# A nanobody against the N-terminal domain of an ATP synthase delta/epsilon subunit

The surface covered by this nanobody consisted mainly of beta strands, with loops at its margins. It belonged to a Bacteroidota protein containing the N-terminal domain of the ATP synthase F1 delta/epsilon subunit. Every structure described here, and every gain, loss or unchanged result, was a computational estimate rather than a measurement.

Target sequence: MTVEIVTPEATLLSGEASQVLVPGSKSPFAMRENHQAIVSSLTPGVVKITRPNGEEVRVRISGNSVVEQHANRVVIVAQEAEMAE

Starting nanobody sequence: QVQLQESGGGLVQTGGSLRLSCKASGRTSDILLMAWSRQAPGKQREFVASILWFGSRTYYSGSVKGRFTVSRDNAKETVYLQMNDLKPEDSAVYYCAAGLKGGVINLGGDYDYWGRGTQVTVSS

Here is the predicted structure of the unmutated complex.
Amino acid sequence: MTVEIVTPEATLLSGEASQVLVPGSKSPFAMRENHQAIVSSLTPGVVKITRPNGEEVRVRISGNSVVEQHANRVVIVAQEAEMAE
Amino acid sequence: QVQLQESGGGLVQTGGSLRLSCKASGRTSDILLMAWSRQAPGKQREFVASILWFGSRTYYSGSVKGRFTVSRDNAKETVYLQMNDLKPEDSAVYYCAAGLKGGVINLGGDYDYWGRGTQVTVSS
């Protein structure tokens, strides 16, 4: 599964992921390989990306943000995004 | 309180083209995503294509990718489905649907609002 986090300025992150945890509007939720195709709005918060080797990457997003998953690609379109700690 | 009205369906020969329209009205500011789904007799309803209500990202089922194009005109609050290179297996009732902000929209699932549908028939 691939993940991208994009802003109007640039692609902040792109790579392989085994899981992507996002701040969904009602509650956080996770996306994995072969997940059903979805689109959701996101609240400000932290996206947690687990790489295939188990390493975790955190990205803080803010502003109007949307996540999509289709064909084992996760794309997060965030108005603002920055790497977290 | 969103109303959706499809138009543009009809009879077309294999290899032909049609353009469907879906006019949205009511509380359209709550819409996150507009979608097209279709249902042939005796078959389950299936996802065709979708477009974000704000933005340019589009999504297609594998069976229509490269032949169908979804687009949007926000001034008219209308979504279009341009269908090219039509095949007999594309024959179905085509439904416009809307998914609202605040939830997770399963593209192959149910949506918050649906139109009445428009029939597309592709003759061999």

Residues are numbered sequentially along each chain, without an antibody numbering scheme. In the starting model, the binder's CDR3 loop ran along the target strand from A37 to S41, making backbone hydrogen bonds. Binder residues L32 and L33 of CDR1 rested on the same strand, while R57 and Y59 of CDR2 met the target around E68.

## CDR3 and the target strand

Against the target, the G102A variant was predicted to perform worse than the starting design. The backbone of this CDR3 glycine had hydrogen-bonded to target S41, whereas alanine only grazed target S25 and K26. Binder K101 took over the bond to S41, and binder G103 lost its bond to target S40. The added methyl group apparently shifted the loop.

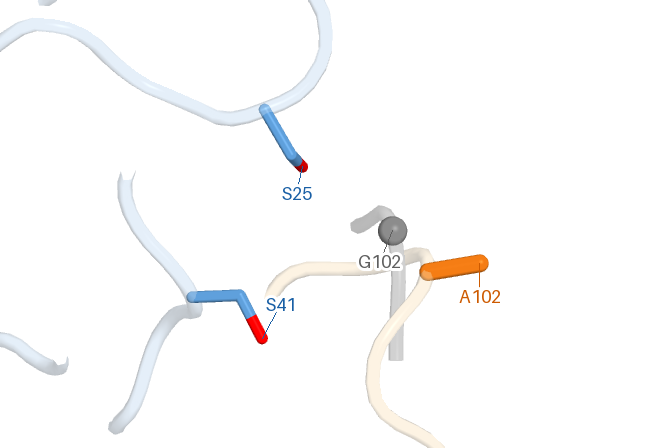
G102A beside target S25 and S41, with the old side chain in gray, the new one in orange and target residues in blue. Here and below, any dashes link polar atoms that lie close in one sampled model; the description keeps to bonds found in a majority of the models.

G109S, farther along CDR3, likely gave a poorer binder than the starting design. Neither glycine nor serine kept a steady contact with the target, but binder N106 stopped packing against target Q36. The effect was probably indirect, since glycine permits backbone shapes that serine adopts less easily.

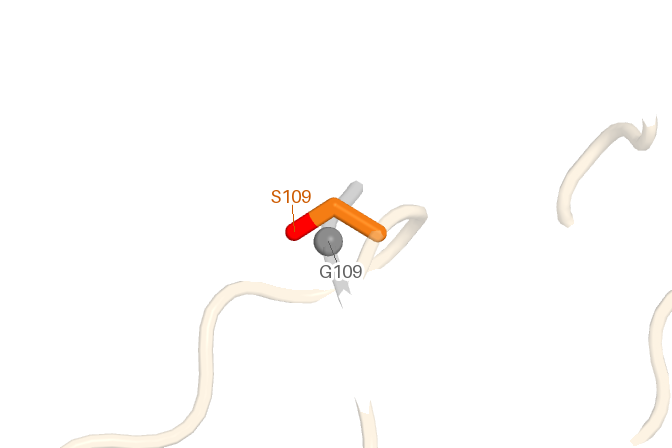
G109S, with no target residue near enough to be drawn.

Within CDR3, the L107V substitution decreased the predicted affinity. Valine kept leucine's backbone hydrogen bond and packing with target A37, and added packing against target I38. The contacts therefore did not explain the decline, although a shorter side chain branching close to the backbone may have fitted less well.

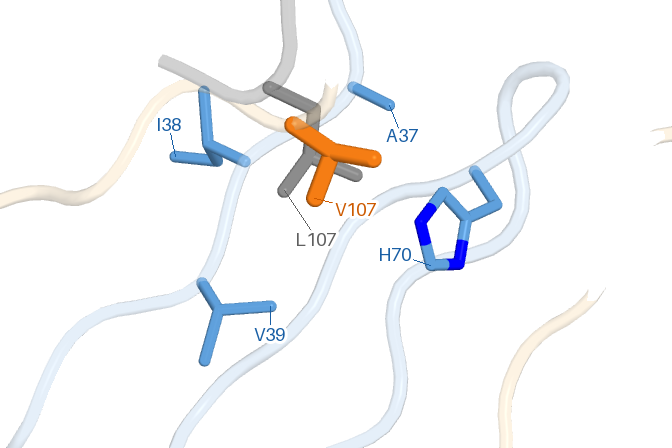
L107V with target A37, I38, V39 and H70.

With G103D, the modelled complex stayed about as stable as the starting one. Aspartate preserved the backbone hydrogen bond to target S40 and formed a salt bridge with target K26. An exposed ion pair often gains little over the same charges in water, which may explain the neutral result. The substitution was not kept.

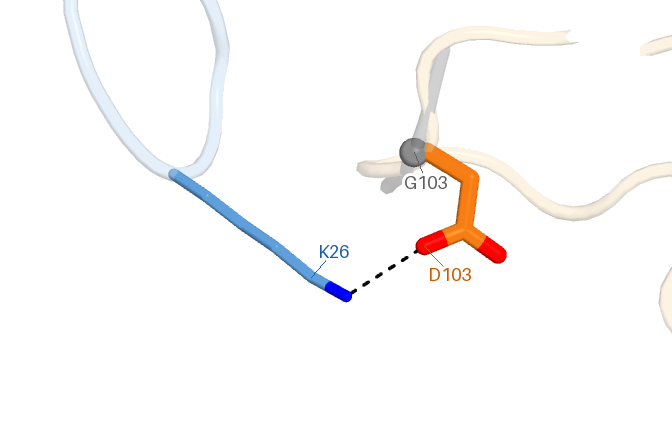
G103D with target K26.

Modelling indicated that L107F greatly weakened the interface. Leucine had packed against target A37, but with phenylalanine no reliable binding arrangement emerged. A rigid aromatic ring may have been too bulky for the site.

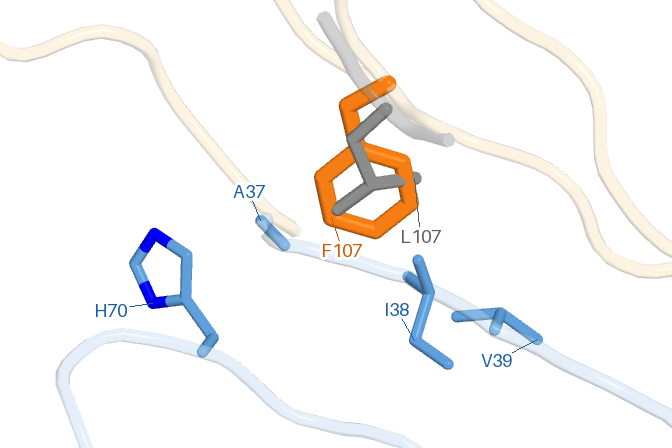
L107F with target A37, I38, V39 and H70.

## CDR2 at the acidic patch

The R57M form was predicted to perform far worse than the starting design. This CDR2 arginine had packed against target E68 and V75 and formed a salt bridge with E68. Methionine offers a long, flexible chain without the charge, and the variant could not be placed on the target with confidence. The charge pairing was thus probably important.

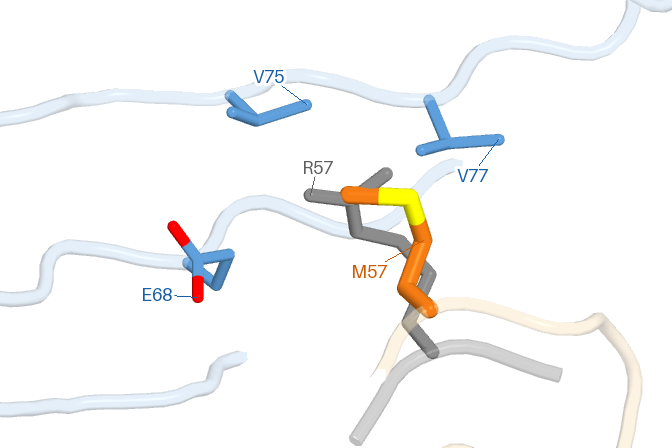
R57M with target E68, V75 and V77.

## The middle of CDR3

I105L likely made a poorer binder than the starting design, which was still the best design so far. Both residues formed the same backbone hydrogen bond with target V39, so the contacts gave no explanation. Beta-branched residues such as isoleucine favor an extended backbone, and that preference may have supported the pairing with the target strand.

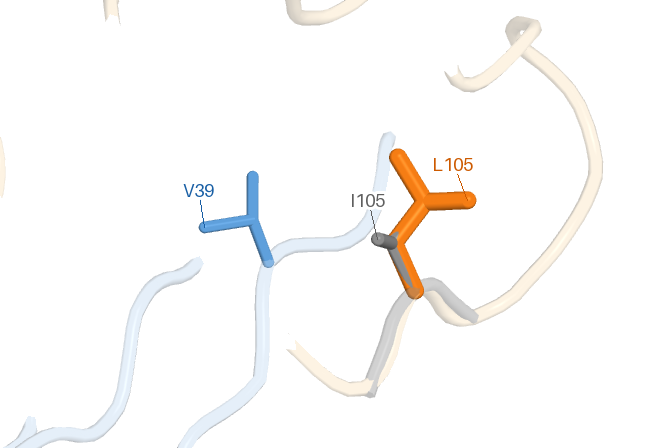
I105L with target V39.

The G103P substitution increased the predicted affinity over that of the starting design. Glycine's backbone hydrogen bond to target S40 was not seen in this model, and the proline ring packed against target K26. Aspartate had also reached K26 without benefit, so the advantage may have come from nonpolar contact or from proline's stiffening of the loop. This variant became the best design so far.

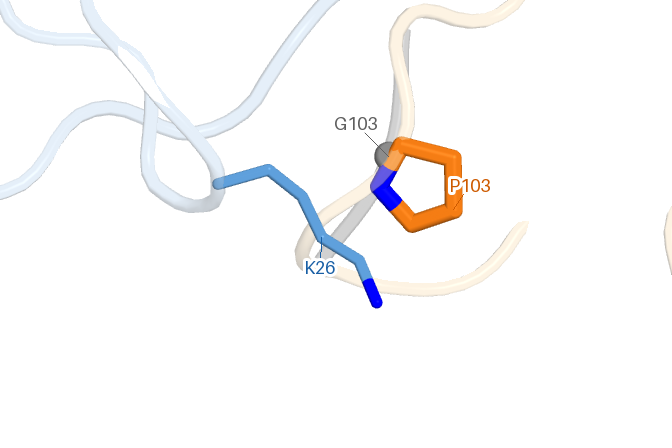
G103P with target K26.

Owing to V104I, added to the G103P design, the modelled complex strengthened. Valine had packed against target F29, I38 and S40, while isoleucine packed against just the hydrophobic F29 and I38. Its extra carbon plausibly filled that patch better while preserving beta branching. G103P/V104I became the best design so far, and in its model the backbone at binder position 103 again bonded to target S40.

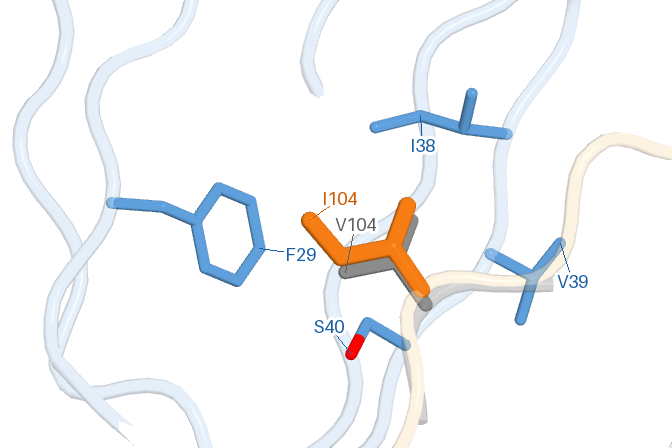
V104I with target F29, I38, V39 and S40.

According to the model, L107R greatly weakened the interface relative to G103P/V104I. Leucine had been bonded to the backbone of target A37 and packed against A37 and V39. Arginine gave up these contacts for a salt bridge with target E68, and neighboring binder N106 lost its hydrogen bond and packing with target Q36. Reaching for the charge seemed to pull this end of the loop off the strand.

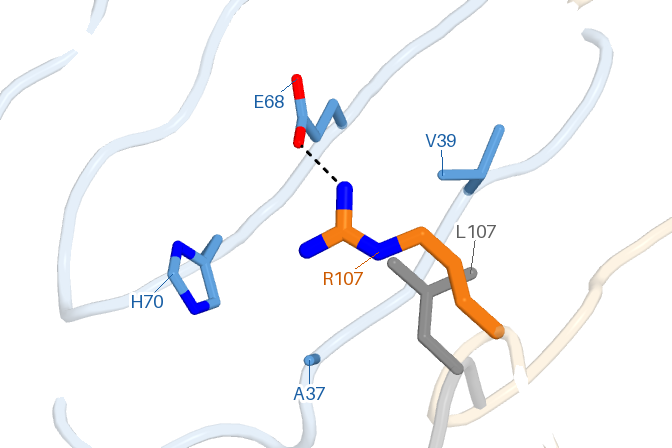
L107R with target A37, V39, E68 and H70.

## The hydrophobic center and its surrounding loops

The L52F form was predicted to perform worse than the best design so far. This CDR2 leucine had only brushed target V39 and V66, and phenylalanine packed against both. The fuller contact did not account for the result, though accommodating the ring may have strained the nearby loops.

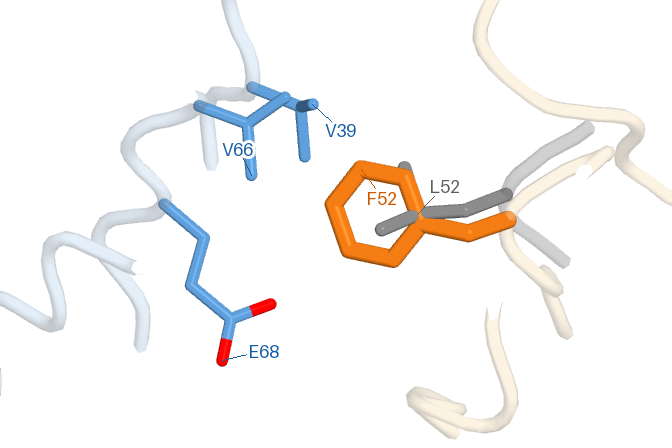
L52F with target V39, V66 and E68.

I104L in CDR3 likely gave a far poorer binder than the best design so far. Leucine still packed against target F29 and I38, but binder P103 lost its backbone hydrogen bond to target S40. Because leucine and isoleucine are the same size, shape was the probable cause. Valine and isoleucine both branch at the beta carbon, and leucine does not.

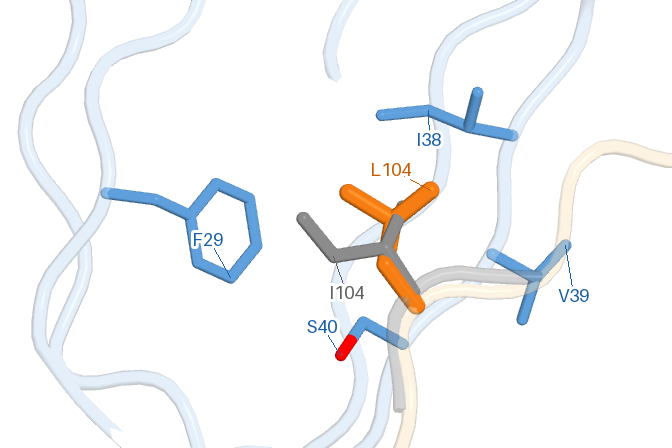
I104L with target F29, I38, V39 and S40.

Introduced into G103P/V104I, the G102A substitution sharply decreased the predicted affinity. Glycine had supplied the backbone hydrogen bond to target S41, and the alanine variant had no dependable pose. Alanine had also been unfavorable in the starting design, and a loop stiffened by proline may have been even less able to make room for it.

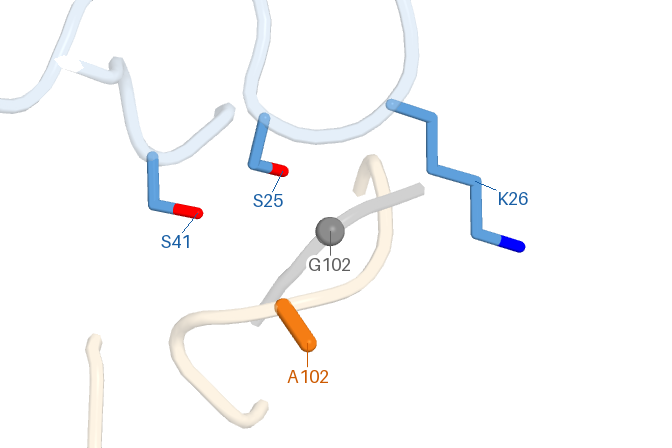
G102A with target S25, K26 and S41.

Owing to L33Y in CDR1, the modelled complex became much weaker than that of the best design so far. Leucine had packed against target V39, whereas the tyrosine variant found no convincing position on the target. The larger ring and its polar hydroxyl probably did not suit this nonpolar contact.

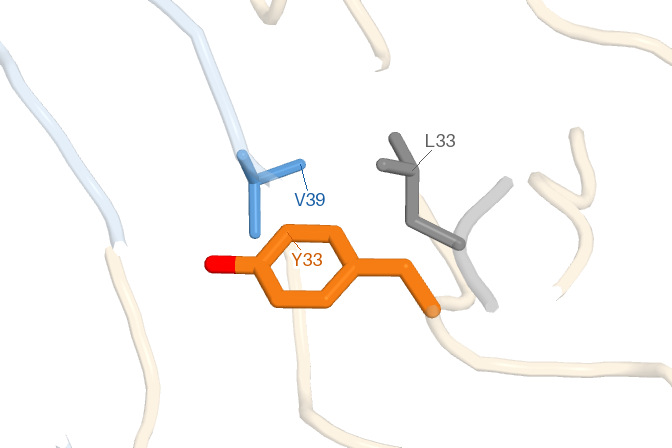
L33Y with target V39.

The model indicated that I105L, now made in G103P/V104I, greatly weakened the interface. Isoleucine had paired its backbone with that of target V39, but leucine left the binder's placement uncertain. This agreed in direction with the earlier I105L variant and again suggested that a side chain can matter by shaping the backbone.

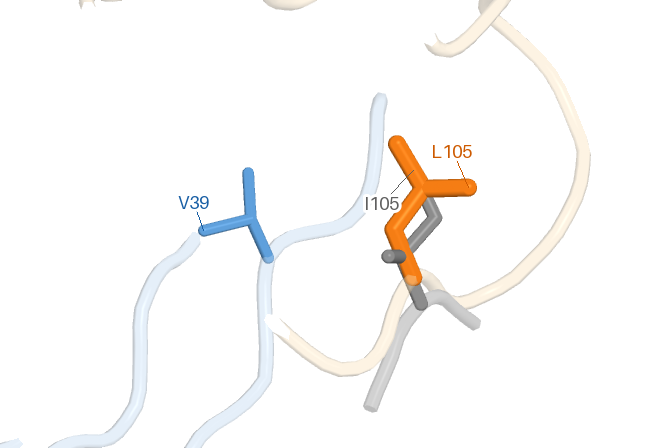
I105L with target V39.

## CDR2 beside the target glutamate

Against the target, the Y59I form was predicted to perform better than the best design so far. This CDR2 tyrosine had hydrogen-bonded to target E68 and packed against it. Isoleucine gave up the bond but packed against both E68 and target H70. Elsewhere, binder P103 lost its bond to target S40 and binder N106 its packing on target Q36, so those losses alone were unlikely to explain the declines with I104L and G109S. With binder R57 still pairing with E68, compact nonpolar packing may have been worth more than the hydroxyl. The substitution was kept.

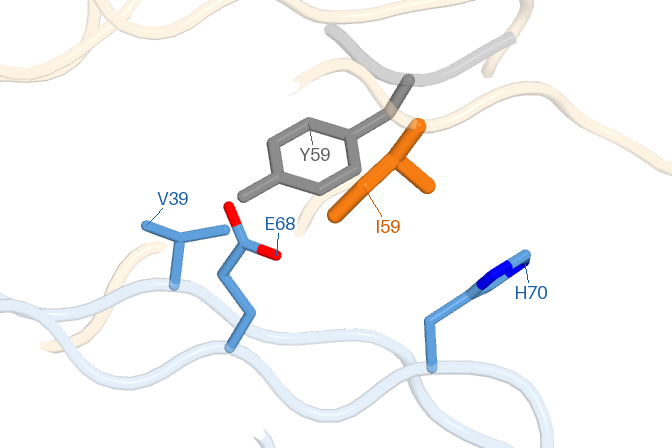
Y59I with target V39, E68 and H70.

## What the target wants from a binder

The best design overall was Y59I/G103P/V104I. It was predicted to bind far better than the starting nanobody, and its interface was modelled with confidence.

Final nanobody sequence: QVQLQESGGGLVQTGGSLRLSCKASGRTSDILLMAWSRQAPGKQREFVASILWFGSRTIYSGSVKGRFTVSRDNAKETVYLQMNDLKPEDSAVYYCAAGLKGPIINLGGDYDYWGRGTQVTVSS

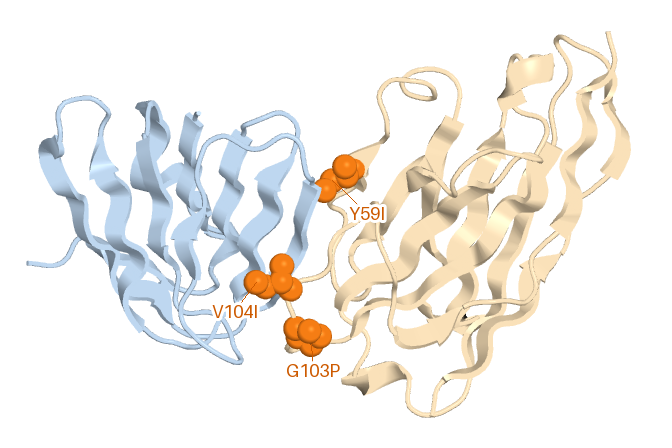
The whole final complex, with the target in pale blue, the binder in pale orange and the side chains that differ from the start as orange spheres.

The predictions favored a CDR3 held along the target strand by backbone hydrogen bonds, from binder G102 to target S41, I105 to V39 and L107 to A37. The preferred binder side chains were glycine at 102 and 109, proline at 103, isoleucine at 104 against target F29 and I38, isoleucine at 105, and leucine at 107 against target A37 and V39.

Around that core, the models favored leucine at binder position 33 on target V39, arginine at 57 to pair with target E68 and pack on V75 and V77, and isoleucine at 59 against target E68 and H70. Binder L32 packed against target S40 and S41 but was never varied.

The predictions argued against aromatic rings at binder positions 33, 52 and 107, leucine at 104 or 105, valine at 107, replacement of the glycines at 102 and 109, and removal of the charge at 57. New salt bridges from positions 103 and 107 brought no predicted gain. The favorable substitutions all introduced compact, nonpolar side chains.